# Reading a nanobody interface with a bacterial universal stress protein

The starting design is a 113-residue nanobody that sits across a helix and a neighbouring loop of its target, a bacterial universal stress protein. Structures and binding effects throughout are a model's predictions, presumably sensible but never measured.

Target sequence: MRNKDILWPTDFSDTAANALRYAIEMANLYHVGLRILHVVDQPIGDENYQLLIITPEELAQTMEKAAAEKMHELLAKLNSPLKIETVIRRGDAVEEILAEAESADVGMIVIASHGRSGLAHFLSTNVAEAVANKARCPVLVVK

Starting nanobody: QVQLQESGGGLVQAGGSLRLSCAASGNAFDLDTMGWYRQAPGKEREFVAAIFFLGTTRYADSVKGRFTISRDNAKNTVYLQMNSLKPEDTAVYYCASGLFPYWGQGTQVTVSS

Predicted complex (target, then binder):
Amino acid sequence: MRNKDILWPTDFSDTAANALRYAIEMANLYHVGLRILHVVDQPIGDENYQLLIITPEELAQTMEKAAAEKMHELLAKLNSPLKIETVIRRGDAVEEILAEAESADVGMIVIASHGRSGLAHFLSTNVAEAVANKARCPVLVVK
Amino acid sequence: QVQLQESGGGLVQAGGSLRLSCAASGNAFDLDTMGWYRQAPGKEREFVAAIFFLGTTRYADSVKGRFTISRDNAKNTVYLQMNSLKPEDTAVYYCASGLFPYWGQGTQVTVSS
Repeated sequence: MRNKDILWPTDFSDTAANALRYAIEMANLYHVGLRILHVVDQPIGDENYQLLIITPEELAQTMEKAAAEKMHELLAKLNSPLKIETVIRRGDAVEEILAEAESADVGMIVIASHGRSGLAHFLSTNVAEAVANKARCPVLVVK
Repeated sequence: QVQLQESGGGLVQAGGSLRLSCAASGNAFDLDTMGWYRQAPGKEREFVAAIFFLGTTRYADSVKGRFTISRDNAKNTVYLQMNSLKPEDTAVYYCASGLFPYWGQGTQVTVSS
């Protein structure tokens, strides 16, 4: 019997949600909880950052608040008998997904792989590949 | 978009059995996970049973061993077989479809002592 939660990183996209049903089934199968992670990308110093009239810390806090609101909406709509925990991290998607997996000692990462869309977000194919290559726990990549 | 039609509720004596059905129509993605919830008067809706996308099942502790969830994918119908019914099982039973669920209108189950 496994005692380690399933980690599901989401960027709140429909593509990320495609992996959710597998994450829930794995958590149910192994009688563990579900850990939902969102990584807020582009805090201080990101290369594509536009000049703003607020400080980088104020922007990051605003982005985290917006992410928390989206996470709350997700949980309010999600109907599941599982124990669910939510986490918001700030930083590089690959680094923060791996850091959360290690710090929470998760049993498996279930992550969506985007196809060749024109819009590269933190759950792009490159992120899923890098997580699968570097993680020290099993990774289920949902295509 | 999803429509759910529960049936099979009614009055039964304690120790008896009922089988609830939920016929579902709509987007196939929204029908992948199906479940049953119940609400007794004056109480919040509570989880009863679920069948997930790959076919695994989960039950509330109060019904384990007595209730069985199953489905017929060809008919888009989920069933709840309720055995060894107790007065405490008296409630309106709701079918739920999807992880962000659509709800049915409910069917009354009354278990007399």

Numbering runs sequentially along each chain, without an antibody scheme.

The nanobody's CDR2, from Phe52 to Arg58, lies along the target helix and hydrogen bonds to its Glu25 and Asn28. In CDR1, Phe29 rests against target Arg21 while Asp32 forms a salt bridge with it. CDR3 lays Leu99 and Phe100 around target Leu20. Framework residues meet the target loop, with Tyr37 and Trp103 at its Asn79 and Phe47 at its Pro81.

Each design is compared with the baseline, the best design up to that point.

## Design 1: F100K

F100K, in CDR3, is predicted to be damaging. The binder's Phe100 lies among target Leu20, Leu74, Lys77 and Leu78, whereas with lysine the model cannot place the nanobody reliably. A positive charge probably suits this leucine-rich patch poorly, especially beside another lysine. The starting design remains the baseline.

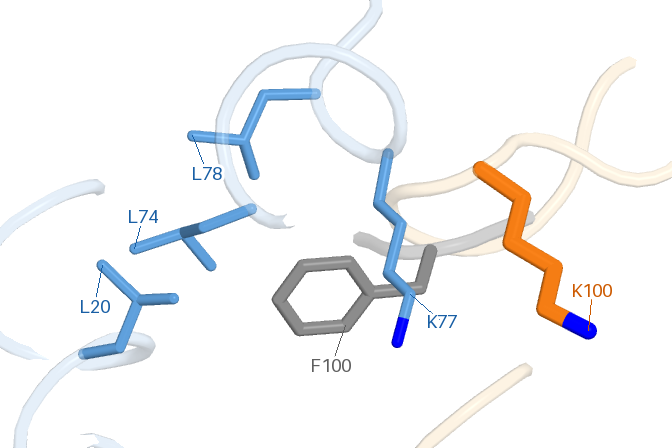
F100K with target Leu20, Leu74, Lys77 and Leu78; close-ups show the old side chain in gray, the new in orange and target residues in blue. Here and below, any dashes link polar atoms that lie close in one sampled model; the text counts only contacts that most of the models share.

## Design 2: F29K

With F29K, in CDR1, predicted binding is stronger. Phe29 leans on target Arg21, but Lys29 makes no lasting contact. Meanwhile, the backbone hydrogen bonding to target Asn79 passes from binder Leu99 to Ser97 and Gly98. Leu99 also leaves target Ile24, and Phe100 leaves target Leu20.

The benefit may come from this resettling of CDR3, though the contacts offer no clear explanation. F29K enters the baseline.

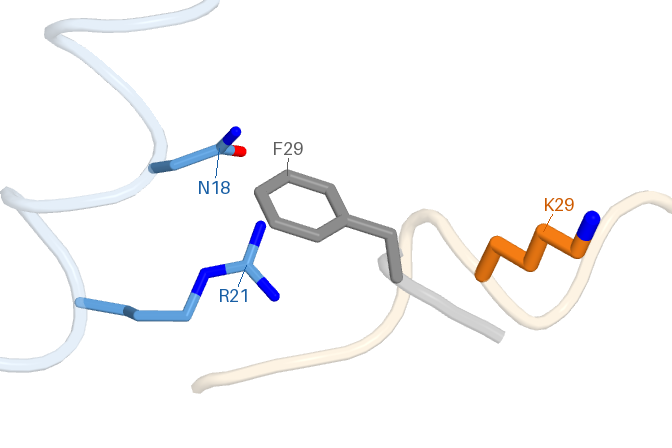
F29K with target Asn18 and Arg21.

## Design 3: T56S+R58N

The CDR2 pair T56S+R58N is predicted to be advantageous. Ser56 preserves threonine's hydrogen bonds to target Glu25 and Asn28, while its close packing moves from Glu25 to Leu29. Arg58 lies against target Asn28 and Pro81; the shorter Asn58 hydrogen bonds to the former and still touches the latter. In CDR3, Leu99 regains target Ile24 and takes back the Asn79 backbone bond from Ser97 and Gly98.

Compact polar side chains may fit the helix more comfortably, but neither swap can be credited alone. Both are carried forward.

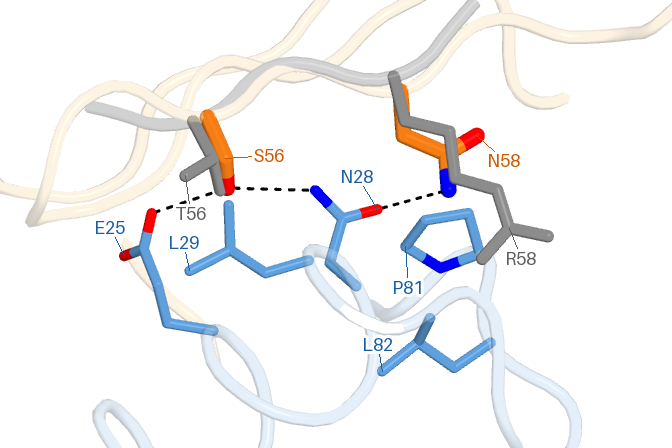
T56S+R58N with target Glu25, Asn28, Leu29, Pro81 and Leu82.

## Design 4: F52L

Predicted affinity is lower with F52L. This CDR2 phenylalanine spans target Ile24 and Asn28 on the helix and Pro81 on the loop. Leucine reaches only Glu25 and Asn28, giving up both nonpolar partners. It is hydrophobic too, but seems to lack the ring's reach and broad face. Phe52 stays.

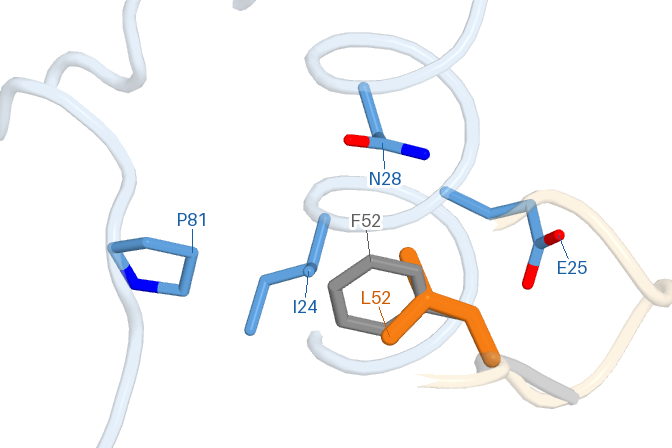
F52L with target Ile24, Glu25, Asn28 and Pro81.

## Design 5: P101T

P101T, near the end of CDR3, gives weaker predicted binding. Pro101 rests against target Asn79. Threonine instead hydrogen bonds to the backbone of target Lys77, and binder Phe52 loses touch with target Pro81. The new bond apparently does not repay the lost packing, and proline's rigidity may also help shape CDR3. The baseline is unchanged.

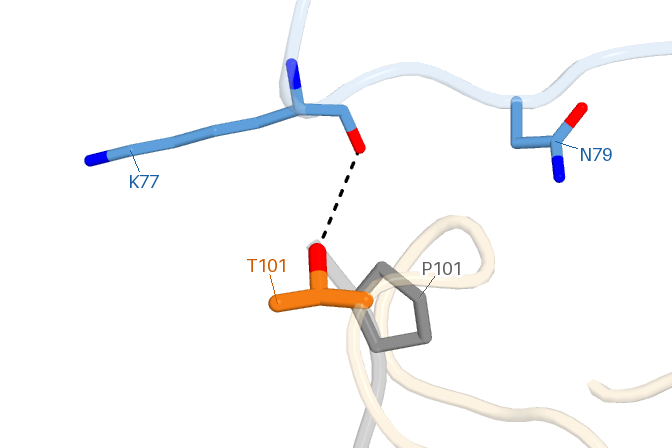
P101T with target Lys77 and Asn79.

## Design 6: G98I

Predicted binding is much stronger with G98I. Gly98, in CDR3, has no side chain and no persistent contact in the baseline. Isoleucine nestles against target Asn79, Ser80 and Pro81 and takes over Leu99's backbone-to-backbone hydrogen bond with Asn79. The backbone of binder Ser97 bonds to Asn79 as well, while Phe52 and Asn58 release target Pro81.

The branched hydrophobic side chain probably fills vacant space beside the target loop, and replacing a flexible glycine may steady the backbone for hydrogen bonding. G98I joins the baseline.

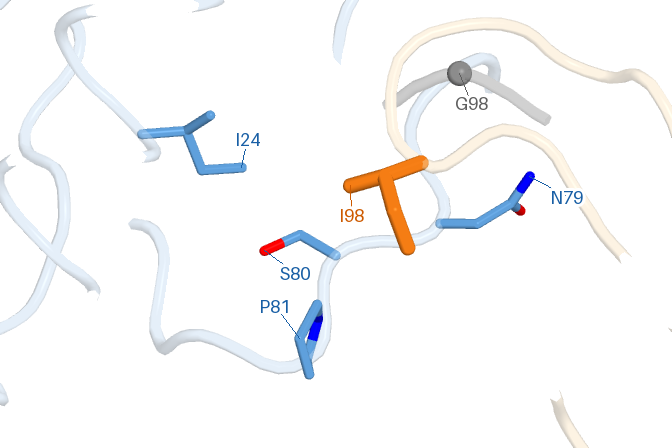
G98I with target Ile24, Asn79, Ser80 and Pro81, the old binder superimposed on the new pose.

## Design 7: F100Y

F100Y is predicted to be tolerated. In the current baseline, binder Phe100 engages the target through a backbone hydrogen bond to Asn79, and tyrosine does the same. Its added hydroxyl finds no partner, which may be why little changes. Phe100 is retained.

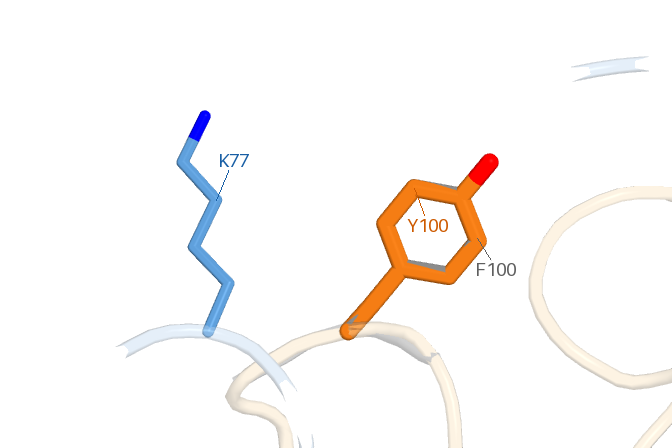
F100Y with target Lys77.

## Design 8: T33S

T33S leaves predicted affinity about the same. Thr33, in CDR1, only grazes target Arg21, and serine loses even that. Binder Phe52 recovers its contact with target Pro81, without a clear benefit. Threonine's methyl group seems to matter little, and the baseline stands.

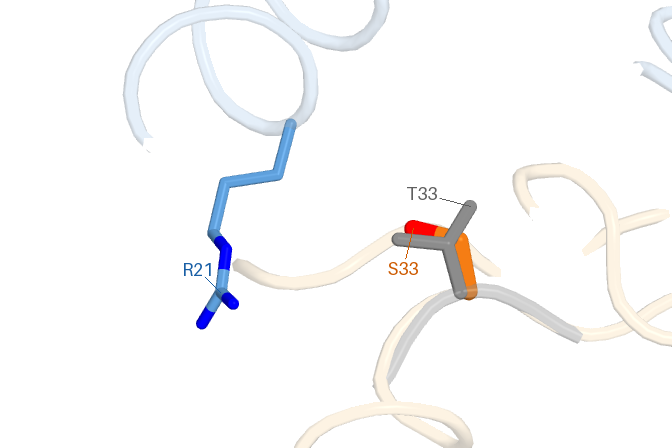
T33S with target Arg21.

## Design 9: L31T+F100Y

Together, L31T+F100Y make no appreciable difference to predicted binding. Neither leucine nor threonine at CDR1 position 31 holds on to the target, and Tyr100 again preserves the backbone bond to target Asn79. The interface is essentially as before, and neither swap is kept.

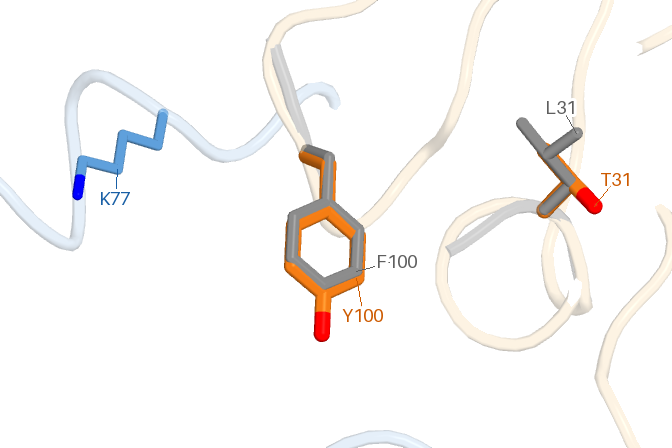
L31T+F100Y with target Lys77.

## Design 10: S97V+L99S

S97V+L99S, both in CDR3, is predicted to be severely damaging. Val97 maintains serine's backbone bond to target Asn79. Leu99, however, sits against target Leu20, Arg21 and Ile24, while Ser99 merely brushes Lys77, Leu78 and Asn79. Binder Tyr37 also loses its packing against target Asn79, and Ile98 slips off target Pro81.

Removing leucine from a hydrophobic patch is the likeliest cause, since a small polar serine cannot cover it, but valine may share the blame. Both swaps are dropped.

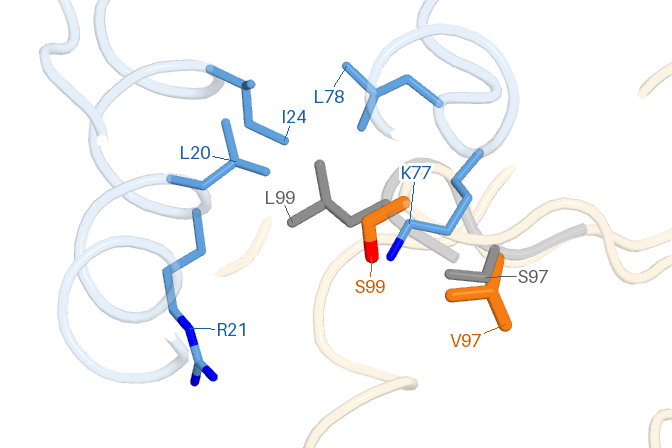
S97V+L99S with target Leu20, Arg21, Ile24, Lys77 and Leu78.

## Design 11: A96Y

With A96Y, at the base of CDR3, predicted affinity is lower. Alanine makes only glancing contact with target Asn79, whereas tyrosine presses against it. In exchange, binder Tyr37 loses its hydrogen bond to the Asn79 backbone, and both Tyr37 and Ile98 stop packing against that residue. The large ring appears to crowd out useful neighbours, so Ala96 remains.

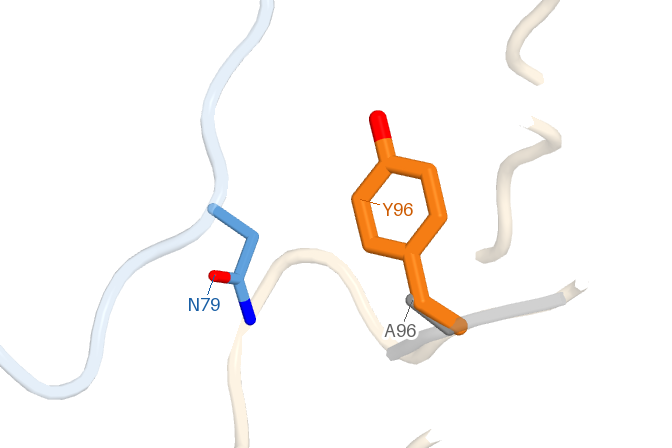
A96Y with target Asn79.

## Design 12: A28P

Predicted binding holds steady with A28P. Neither alanine nor proline at this CDR1 position engages the target, and any stiffening of the loop brings no evident reward. The baseline keeps Ala28.

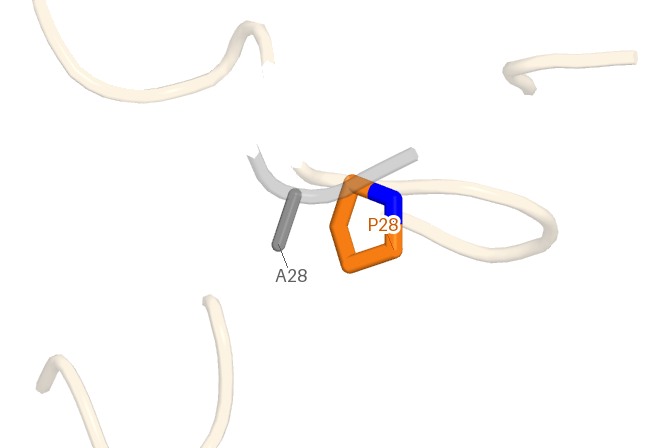
A28P, with no target residue near enough to draw.

## Design 13: L31T

On its own, L31T is predicted to be tolerated. Binder position 31 stays clear of the target whether its side chain is hydrophobic or polar, consistent with design 9. The swap is not adopted.

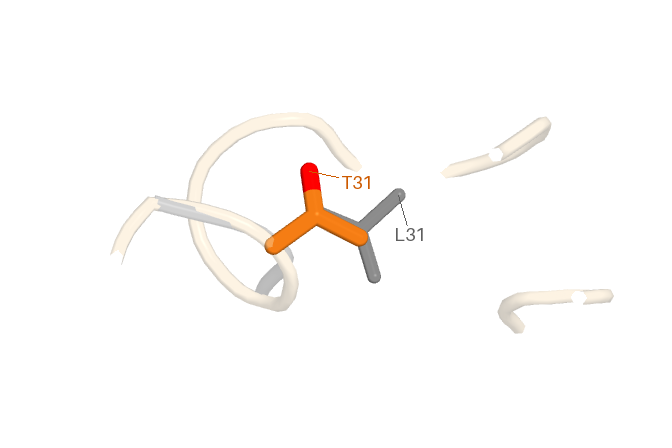
L31T, with no target residue within drawing range.

## Design 14: F100L

F100L has little effect on predicted affinity. Leucine makes the same backbone bond to target Asn79 as phenylalanine and tyrosine, so this baseline seems not to need a ring at binder position 100. All three are uncharged and largely nonpolar, unlike the lysine tried in the starting design, where the side chain had leucines for partners. Phe100 stays.

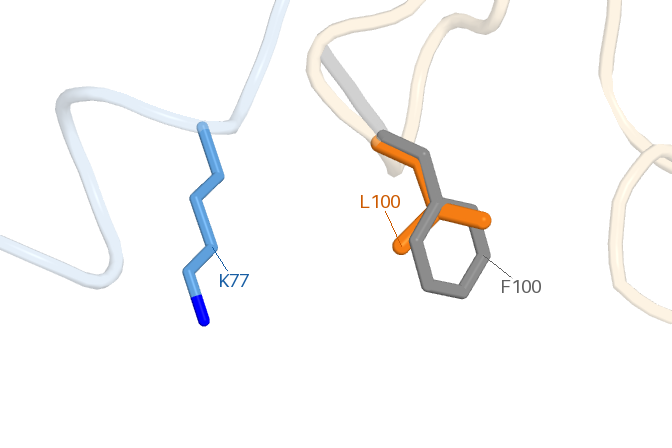
F100L with target Lys77.

## Design 15: D30E

D30E is predicted to be neutral. The swap lengthens an acidic CDR1 side chain while preserving its charge, and neither version forms a stable contact with the target. The baseline keeps Asp30.

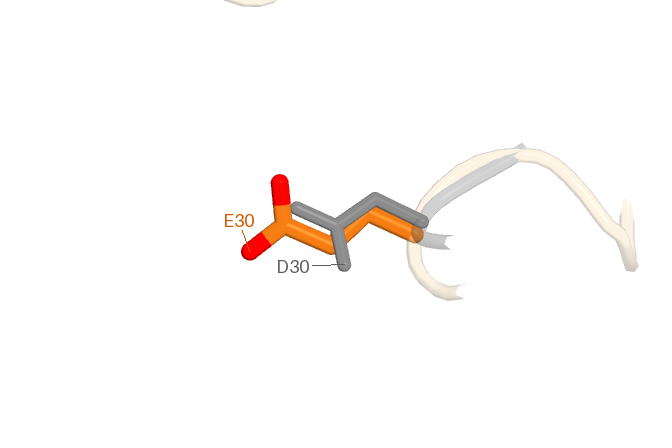
D30E, with no target residue close enough to show.

## Design 16: N58R

Restoring the original CDR2 arginine with N58R leaves predicted binding about level. Asn58 hydrogen bonds only to target Asn28. Arginine bonds to that residue's side chain and backbone and to target His31, and lies against Asn28, Pro81 and Leu82.

The richer contacts bring no clear gain, perhaps because immobilising a long, charged side chain has a cost. This hints that T56S mattered more in design 3, although the baseline has changed since. Asn58 is retained.

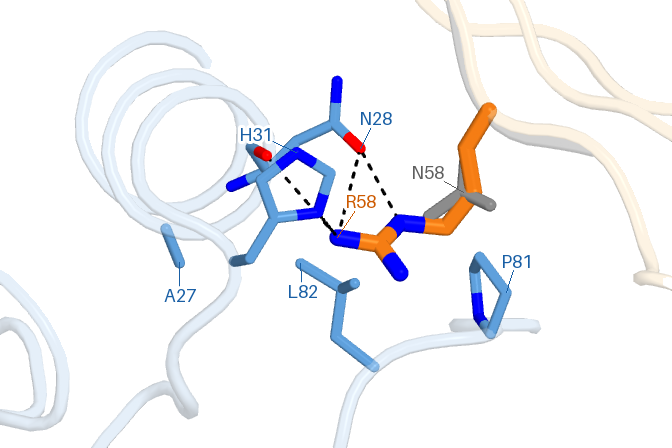
N58R with target Ala27, Asn28, His31, Pro81 and Leu82.

## Design 17: D32N

D32N, in CDR1, is predicted to be tolerated. Asp32 touches target Arg21 and forms a salt bridge with it, and neutral asparagine does neither. Binder Asp30 picks up the salt bridge, however, which plausibly makes up for the loss. The baseline is unchanged.

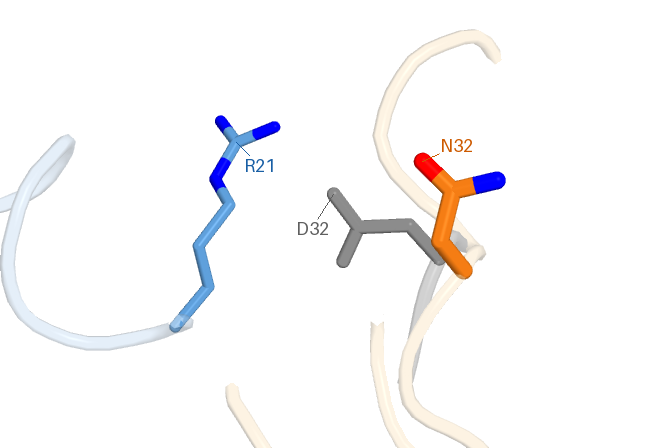
D32N with target Arg21.

## Design 18: S56K

Predicted binding is far weaker with S56K. Ser56, in CDR2, hydrogen bonds to target Glu25 and Asn28 and sits close against Glu25 and Leu29. With lysine, the model finds no dependable binding arrangement. A positive charge near glutamate might look attractive, but this site accommodates the short hydroxyl-bearing serine and threonine, and lysine is probably too long to take their place. Ser56 stays.

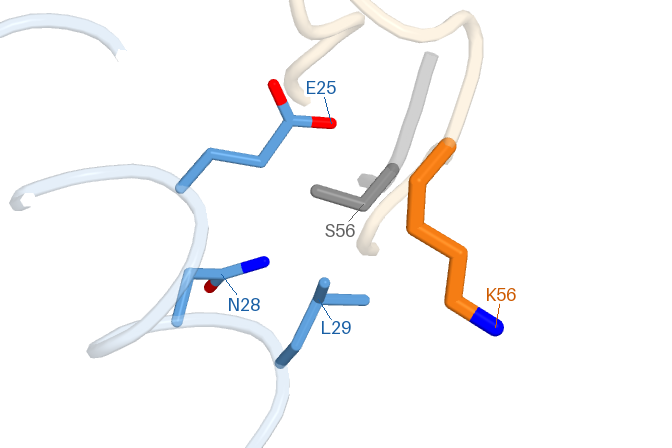
S56K with target Glu25, Asn28 and Leu29.

## The best design overall

The best design is design 6, which carries F29K+T56S+R58N+G98I. Its interface is modelled with confidence, and its predicted binding is far stronger than that of the starting nanobody.

Final nanobody: QVQLQESGGGLVQAGGSLRLSCAASGNAKDLDTMGWYRQAPGKEREFVAAIFFLGSTNYADSVKGRFTISRDNAKNTVYLQMNSLKPEDTAVYYCASILFPYWGQGTQVTVSS

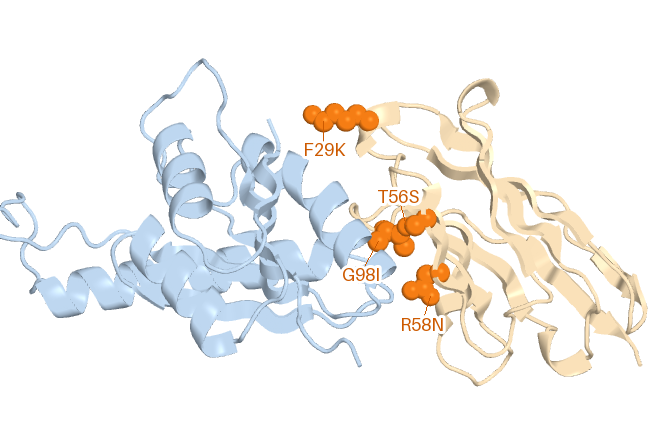
The whole final complex, with the target in pale blue, the binder in pale orange and side chains that differ from the start as orange spheres.

## What this target wants from a binder

The predictions favor a binder that holds the target's helix and adjacent loop together. On the helix, target Glu25 and Asn28 take hydrogen bonds from the CDR2 backbone and from a small hydroxyl-bearing side chain at binder position 56. Position 58 can supply either asparagine or arginine. Target Ile24 is best covered by an aromatic ring at binder position 52 and, along with Leu20, by a hydrophobic residue such as Leu99. Target Arg21 pairs with a CDR1 aspartate, at position 32 or 30.

On the loop, the predictions favor isoleucine at binder position 98, against target Asn79 to Pro81, with the CDR3 backbone hydrogen bonding to Asn79. A small residue at 96 leaves room for Tyr37, and proline is preferred to threonine at 101. Position 100 accepts phenylalanine, tyrosine or leucine. Lysine is favored over phenylalanine at 29, for unclear reasons, while the swaps tried at 28, 30, 31 and 33 matter little.

The predictions argue against lysine at binder position 56 and, at least in the starting design, at 100. They also disfavor bulk at 96, leucine in place of the ring at 52, and probably a small polar residue at 99. An added contact deserves caution whenever it displaces packing that is already there.